Designing a minibinder for a microsporidian translation initiation factor 5A-like protein

The target is a translation initiation factor 5A-like N-terminal domain-containing protein from Microsporidia.

Target sequence: MAISEEEFDSSVNANTLKEKTVIVADADRKDYVRITSVTKVKTGKHGAAKVMISGKNIRTNLKAEMSFSGGSKVYVVIPVKKTYVLVDFDEEEDCIYADPLISTGYTEMETLHCNEIEKDRVKLLLETIKSAGEDAVIQFATVSCPGMVLLEEIAVVGSKRSVPKRARG

Starting binder: ELIITFTFNDKGQVSRVTIELDGQTVIINIDDPAMAAEVLRAAFALFRRYARRQRRRRRRRRRRRGRRRRRRRR

Folding the sequences together gives this model.
Amino acid sequence: MAISEEEFDSSVNANTLKEKTVIVADADRKDYVRITSVTKVKTGKHGAAKVMISGKNIRTNLKAEMSFSGGSKVYVVIPVKKTYVLVDFDEEEDCIYADPLISTGYTEMETLHCNEIEKDRVKLLLETIKSAGEDAVIQFATVSCPGMVLLEEIAVVGSKRSVPKRARG
Amino acid sequence: ELIITFTFNDKGQVSRVTIELDGQTVIINIDDPAMAAEVLRAAFALFRRYARRQRRRRRRRRRRRGRRRRRRRR
Repeated sequence: MAISEEEFDSSVNANTLKEKTVIVADADRKDYVRITSVTKVKTGKHGAAKVMISGKNIRTNLKAEMSFSGGSKVYVVIPVKKTYVLVDFDEEEDCIYADPLISTGYTEMETLHCNEIEKDRVKLLLETIKSAGEDAVIQFATVSCPGMVLLEEIAVVGSKRSVPKRARG
Repeated sequence: ELIITFTFNDKGQVSRVTIELDGQTVIINIDDPAMAAEVLRAAFALFRRYARRQRRRRRRRRRRRGRRRRRRRR
């Protein structure tokens, strides 16, 4: 899936960046950084304004440092956190079908593409499915940005009564 | 009910296993990746044992109520 500028939530001038904002660090690599500090610097009386940020990559939690010209356009995203109940894993199509876990109303099944998730995490989900058997309910938690799905937790639940209902008649 | 949760660290390795059973919680933190395989194996073994016990309980309940649904699908 190609990610374009139109898929991001907004853009801002670098001068307005603030802590806790999540920015697009590299659209091609799907790198997103949550800002932890912002420093604005001018070099000399006539120097160009510079905005320096420190933050952490959302996927890897590694420290990231970046700088921008003060008037630069920077894309911003709002990461989406969801919890899902696994419906099916299609190894041939390399996708996950899952129902969002919500407190009210009906949900529609969503398709998650494994190429947006780190391979070792998908591998553990597969191992969990195989080990838990058909009677188990598998839940998982994600944080997503365009083209990037971080699988944060996988849960195996031993009771079918914990499964959210897909439709209510 | 039994809930086993796997949580990942920055490197994509399981760094914590949380086991919840009947309101009790055990948290296993995994600092050494070499331990992760053993902890995961034990967690899956625990879950499989629990699931087998629950299936036996459901089969016994259906037999006591006189319903024969279990036999037609084995």

However plausible they look, all the structures and binding effects here are computed, not measured.

Do the binder mutations F8->N and D10->E reduce its affinity for the target?

Prediction: Yes, they reduce it sharply. Binder F8 ends the first strand, nestled among target R121, L124, L151, E152 and I154, while loop residue D10 rests against target T60 and N61. The mutant has no reliable placement, perhaps because polar asparagine suits this largely greasy patch poorly. The starting binder remains the incumbent, the best design so far, on which each new mutant is built.

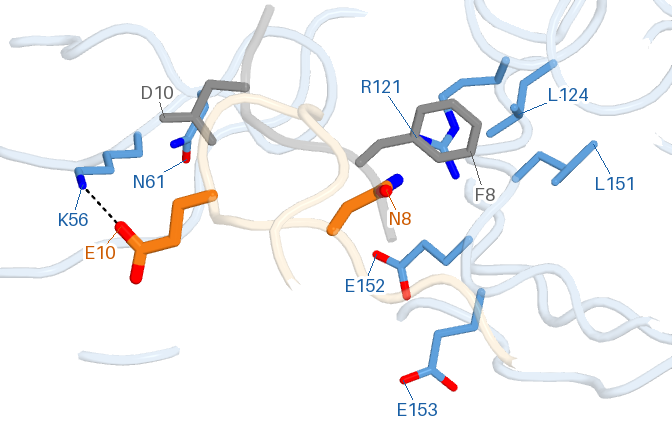
F8->N and D10->E near target N61, R121 and L124, with old side chains gray, new ones orange and target residues blue. Dashes in these pictures mark polar contacts in a single prediction; the discussion ignores those that don't recur across predictions.

Do F8->L and D10->S reduce the binder's affinity?

Prediction: No, affinity seems to increase greatly. Binder L8 keeps target R121, L124 and E152 and adds a backbone hydrogen bond to E152. Binder S10 leaves target T60 and N61 to hydrogen-bond through its backbone to R121. Although binder F6 loses its packing against target I154, the smaller residues may let the strand's end settle better. Both mutations are carried forward in the new incumbent.

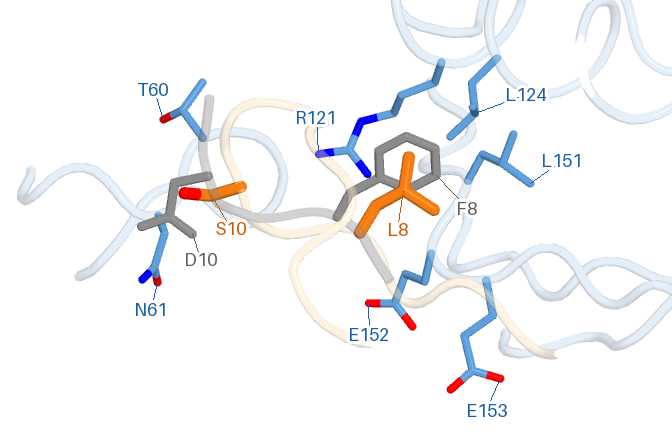
F8->L and D10->S near target N61, R121, L124 and E152.

How do E1->D, F6->Y and A51->V change binding?

Prediction: They erode it. The shorter D1 at the binder's tip gives up E1's contact with target V157 and hydrogen bond to S159. Strand residue Y6 gains packing against target L124, T128 and I154, and helix residue V51 presses on target D135. Burying tyrosine's hydroxyl may carry a cost that offsets these gains.

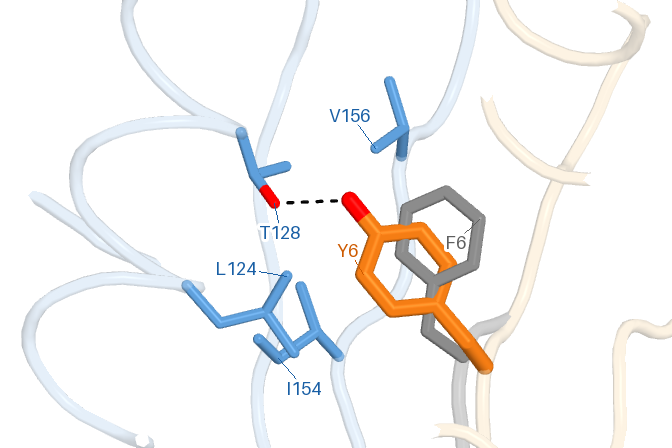
F6->Y beside target L124, T128, I154 and V156.

Is binding impaired by E1->D, F47->L and R48->A?

Prediction: Yes, badly impaired. On the binder's helix, F47 spans target A132, A136, V156, V157 and G158, whereas L47 reaches only S131 and V156. Alanine cannot replace R48's hydrogen bond to the target S131 backbone, and D1 again loosens the tip. The binder shifts, and its R55 loses a salt bridge to target D135.

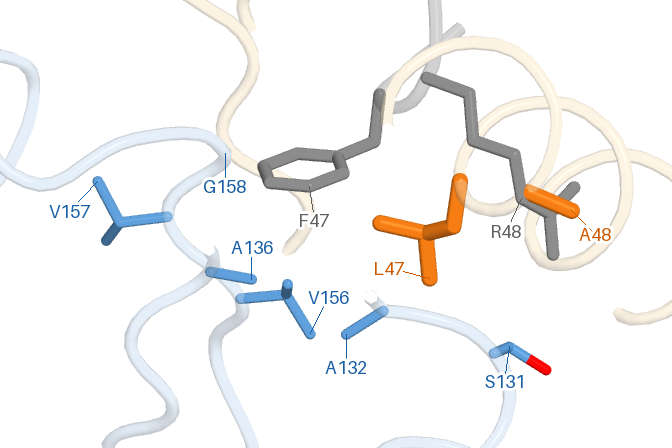
F47->L and R48->A near target S131, A132 and V156.

Do F6->K and S10->Q reduce the binder's affinity?

Prediction: Yes, they reduce it greatly. In the incumbent, the backbones of binder F6 and S10 bond to target I154 and R121, respectively. The mutant cannot be placed with confidence, possibly because lysine brings a charge to a hydrophobic surface.

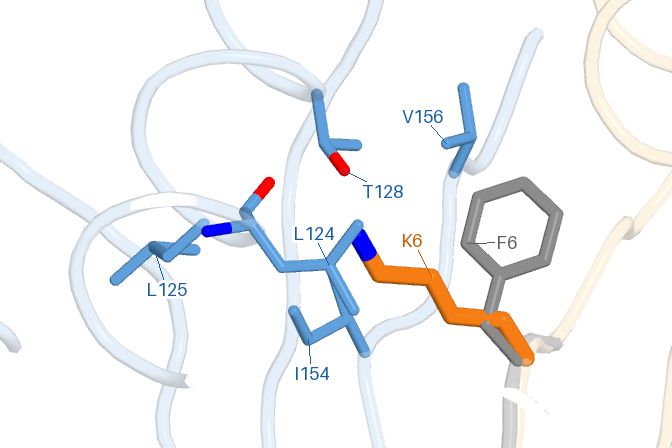
F6->K, overlaid on the earlier pose, near target L124, T128 and I154.

Do F44->Y, F47->M and R49->E reduce affinity?

Prediction: Yes, affinity seems to decrease. In the binder's helix, Y44 keeps target T128 and S131 and adds a hydrogen bond to T128, but M47 retains only A132 and V156. Position 49 makes no lasting contact either way. Binder R48 and R55 lose their bonds to the target. Flexible methionine may be a poor substitute for a broad ring.

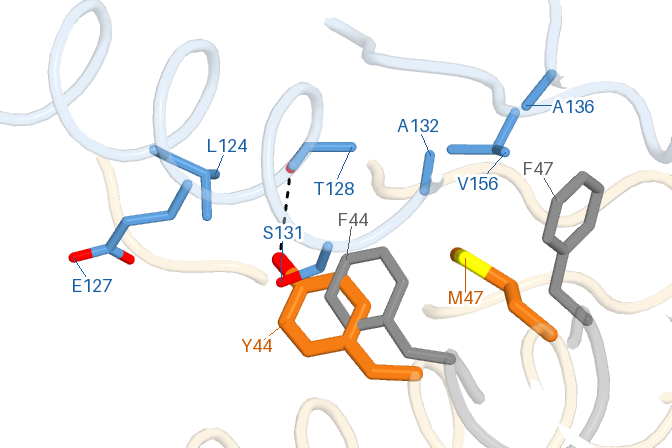
F47->M and F44->Y near target T128, S131, A132 and V156.

What do I3->T and F47->M do to binding?

Prediction: They weaken it. Binder I3 lies against target V157, which the smaller, more polar threonine only grazes. Binder M47 trades target A136, V157 and G158 for T128 and S131. The binder moves, picking up contacts elsewhere but again losing the bonds made by its R48 and R55.

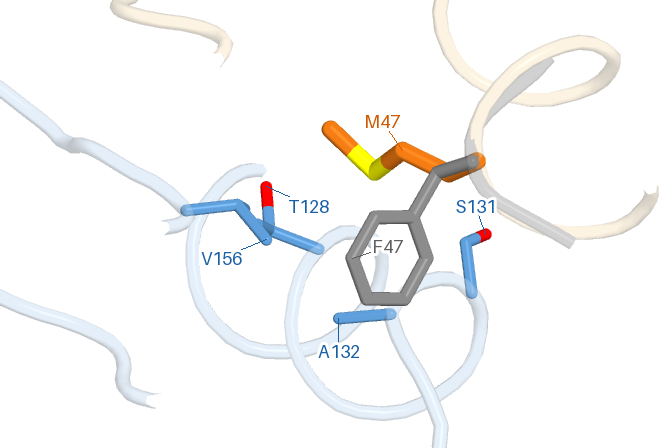
F47->M near target T128, S131, A132 and V156, with the old binder overlaid on the new pose.

Is binding impaired by R48->K and Y50->T?

Prediction: Yes, severely. Binder K48 keeps the positive charge but not the hydrogen bond to the target S131 backbone, suggesting that arginine's reach and shape matter. Binder T50 falls short of target G158, where the tyrosine rests. The pose changes, and binder R55 loses its salt bridge.

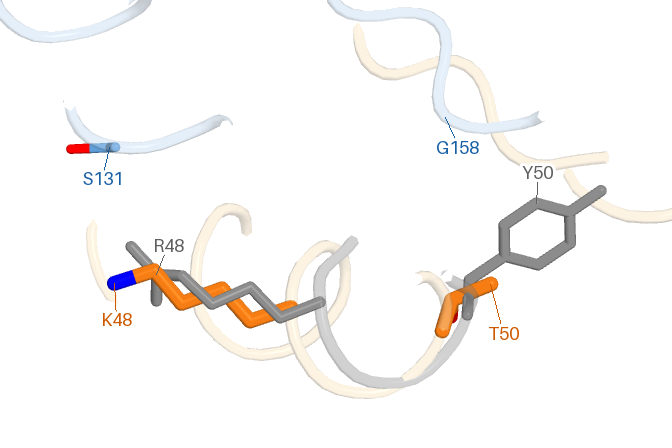
R48->K and Y50->T with target S131 and G158.

Do E1->P, L8->F and S10->T reduce the binder's affinity?

Prediction: Yes, they reduce it substantially. Binder F8 adds contacts with target L151 and I154, so touching more of the target is no guarantee of improvement. Binder T10 bonds to target N61 instead of R121, and P1 merely brushes target S159, losing E1's contacts. Binder R48 also loses its hydrogen bond.

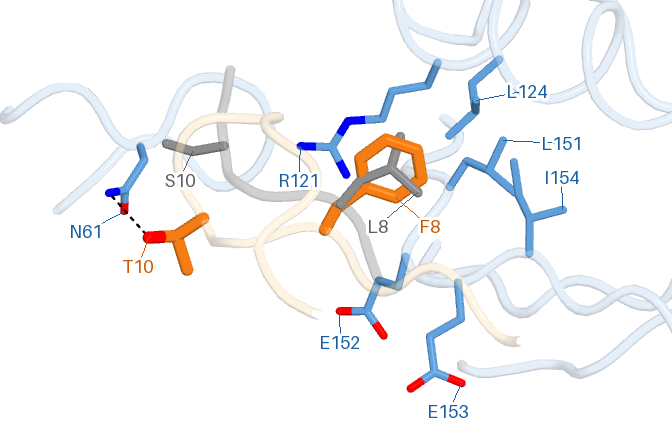
L8->F and S10->T near target N61, R121, L151 and I154.

Do L2->W and F6->L reduce affinity?

Prediction: Yes, affinity seems to fall steeply. Binder positions 2 and 6 keep their backbone bonds to target G158 and I154, and W2 adds packing against V156 and G158. However, the binder shifts, its F47 loses target V157 and G158, and its R55 salt bridge breaks. The bulky tryptophan may be crowding the helix away.

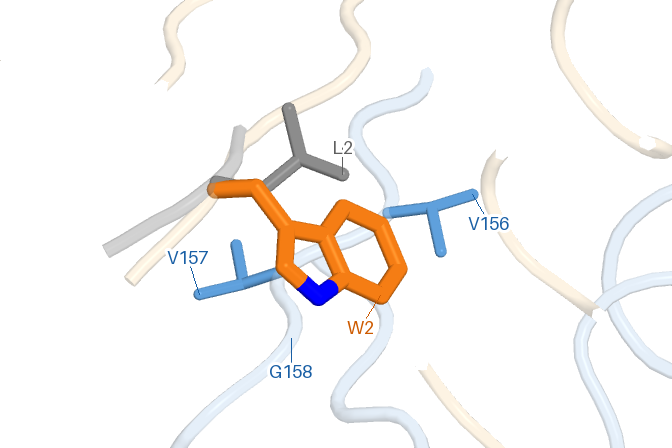
L2->W beside target V156, V157 and G158.

How is binding changed by T5->M and L8->N?

Prediction: It is heavily eroded. Binder T5 lies against target E153 and A155, and L8 against R121, L124 and E152, but the mutant finds no dependable pose. Methionine favors strands less than threonine does, and this second result with asparagine suggests that position 8 needs a nonpolar side chain.

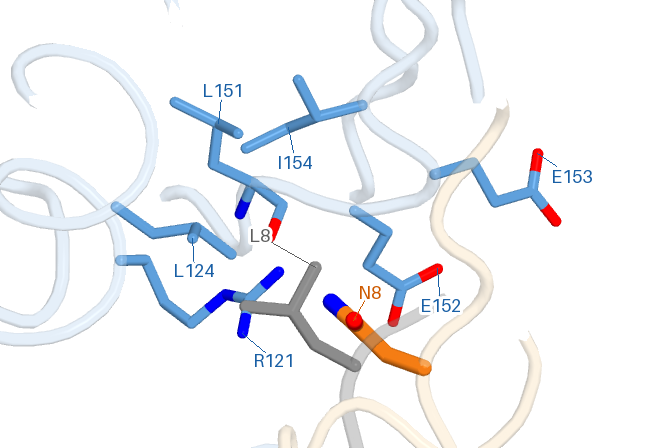
L8->N among target R121, L124, L151 and E152.

Is binding impaired by E1->N, L2->F and K11->H?

Prediction: Yes, strongly impaired. Binder N1 loses E1's hold on target V157 and S159. Binder F2 keeps the backbone bond to target G158, and loop residue H11, like the lysine, scarcely reaches target R121. Binder F6 even gains packing, so the contacts do not explain so large a drop.

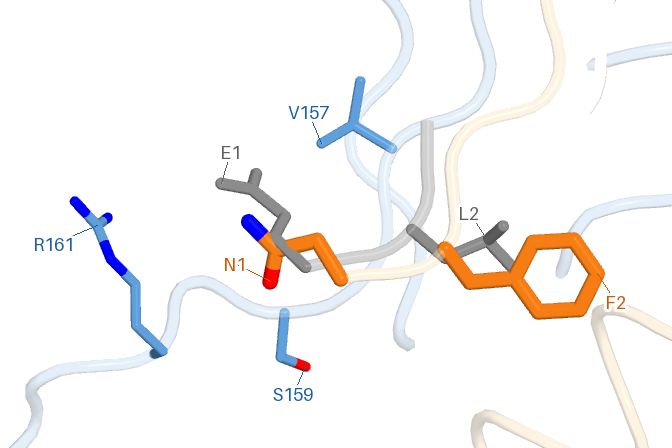
L2->F and E1->N near target V157, S159 and R161.

Do E1->N, F6->E and K11->E reduce the binder's affinity?

Prediction: Yes, they reduce it markedly. No trustworthy pose emerges to compare with the incumbent's contacts at target S159, I154 and R121. Binder position 6 is a likely contributor, since glutamate, like lysine, would put a charge beside target L124 and I154.

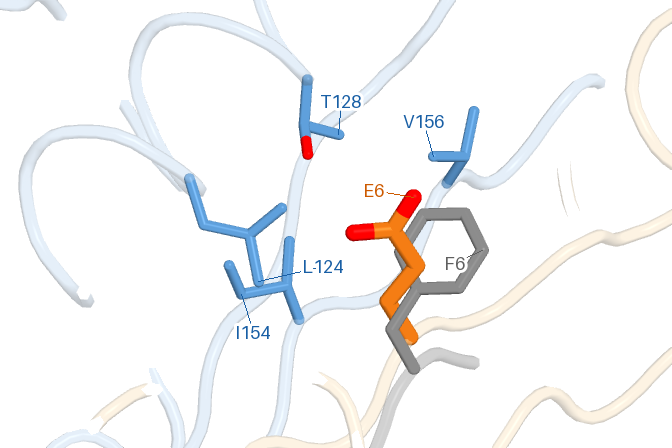
F6->E, overlaid on the earlier pose, near target L124, T128 and I154.

Do E1->P, A51->N and R68->A reduce affinity?

Prediction: No, affinity seems to increase. Binder P1 exchanges target V157 and S159 for packing against K160. Where A51 only skims target D135, the amide of N51 allows a hydrogen bond to the target S159 backbone. Position 68, in the binder's tail, makes no sustained contact before or after. Binder I4, F6 and R55 gain packing against target V156, I154 and D135, respectively. Since P1 also appears in a losing mutant, N51 is a tempting explanation, though it is not tested alone. All three mutations pass into the new incumbent.

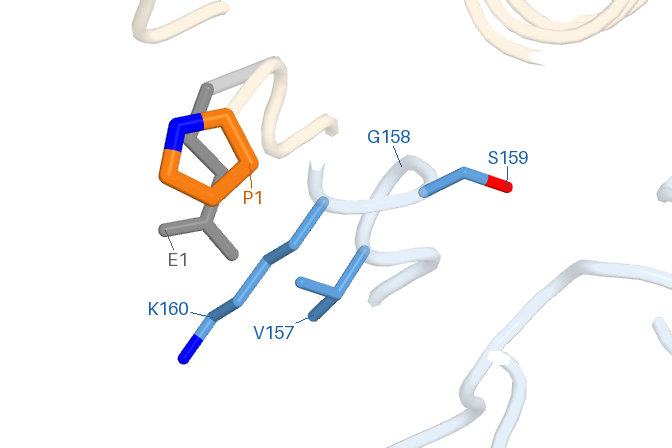
E1->P beside target V157, S159 and K160.

What effect do T5->I and F44->Y have on binding?

Prediction: They erode it considerably. Binder I5 keeps target E153 but loses A155, while Y44 again adds a hydrogen bond to target T128. Binder I4 loses its packing against target V156, and N51 its bond to S159, which may outweigh anything the hydroxyl offers.

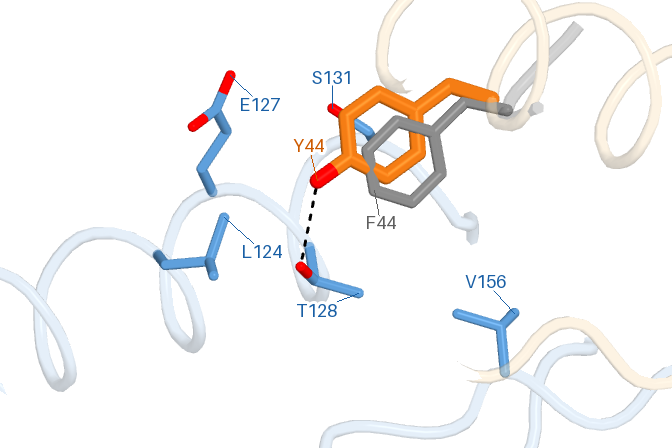
F44->Y near target L124, T128 and S131.

Is binding impaired by I4->V, F47->M and R71->M?

Prediction: Yes, greatly impaired. The shorter binder V4 keeps its backbone bond to target V156 but no longer packs there, and M47 retains only V156 from the ring's broad footprint. Tail position 71 has no stable contact either way. Binder P1, T7 and R48 also lose contacts. Trimming both side chains probably leaves target V156 poorly covered.

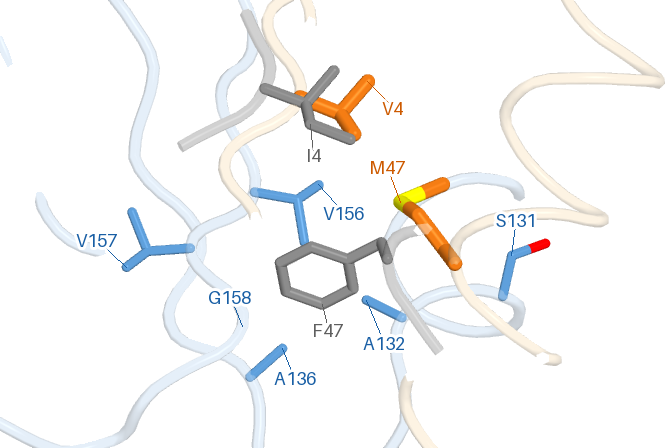
F47->M and I4->V around target A132, V156 and V157.

Do S10->D, N51->H and R73->E reduce the binder's affinity?

Prediction: Yes, they reduce it sharply. Binder D10 bonds to target N61 instead of R121, as T10 does. Binder H51 rests on target D135 without the bond to S159, and tail residue E73 loses a faint contact with target K165. Binder P1, I4 and F6 lose packing too, suggesting a looser fit along the strand.

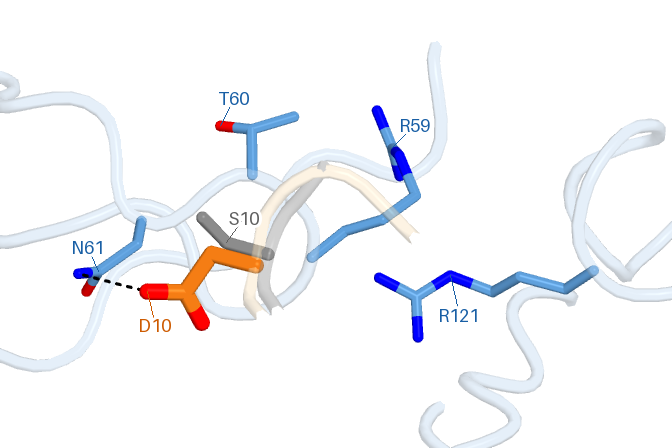
S10->D near target T60, N61 and R121.

Do L8->R and R65->D reduce affinity?

Prediction: Yes, affinity seems to drop drastically, and the mutant's placement is uncertain. Binder R65 has no persistent contact to lose, whereas L8 sits among target R121, L124, L151 and E152. Arginine there would put a positive charge beside both the leucines and R121, the likelier source of trouble.

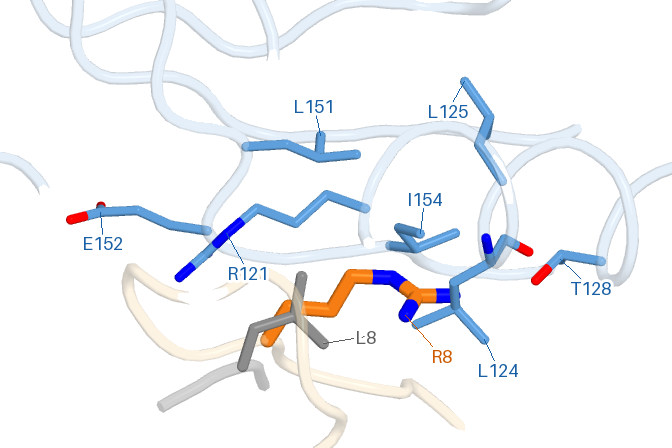
L8->R, overlaid on the earlier pose, among target R121, L124, L151 and E152.

The best design overall carries E1->P, F8->L, D10->S, A51->N and R68->A. It has a confidently modelled interface and is predicted to bind far better than the starting binder.

Final binder: PLIITFTLNSKGQVSRVTIELDGQTVIINIDDPAMAAEVLRAAFALFRRYNRRQRRRRRRRRRRRGRARRRRRR

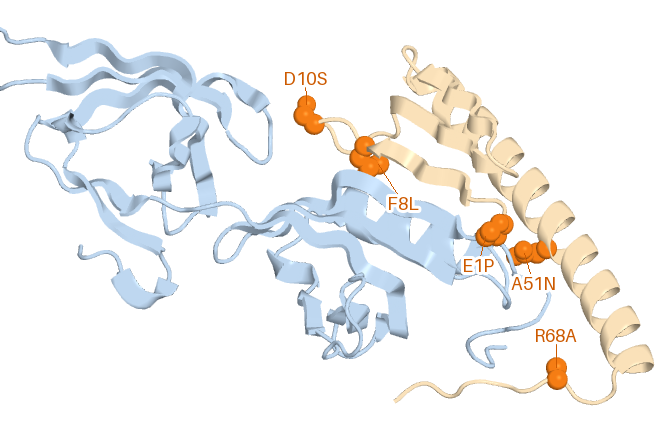
The final complex, with the target pale blue, the binder pale orange and side chains that differ from the start as orange spheres.

What does this target want from a binder?

The predictions favor a strand paired with the target's edge through backbone bonds from binder positions 2, 4, 6 and 8 to target G158, V156, I154 and E152. The preferred side chains are mostly hydrophobic: leucine at 2 and 8, isoleucine at 3 and 4, and phenylalanine at 6, with threonine at 5. A small serine at 10 goes with a backbone bond to target R121.

On the binder's helix, they favor F44 against target T128 and S131, the broad ring of F47 across A132, A136 and V156 to G158, and Y50 against G158. Polar links complete the interface: binder R48 and N51 to the backbones of target S131 and S159, and binder R55 and R58 to target D135.

The predictions disfavor charged or polar residues at binder positions 6 and 8, large rings at 2, tyrosine at 44, leucine or methionine at 47, and changes that break the R55 salt bridge. Because every mutant combines mutations, these preferences are inferences from combinations.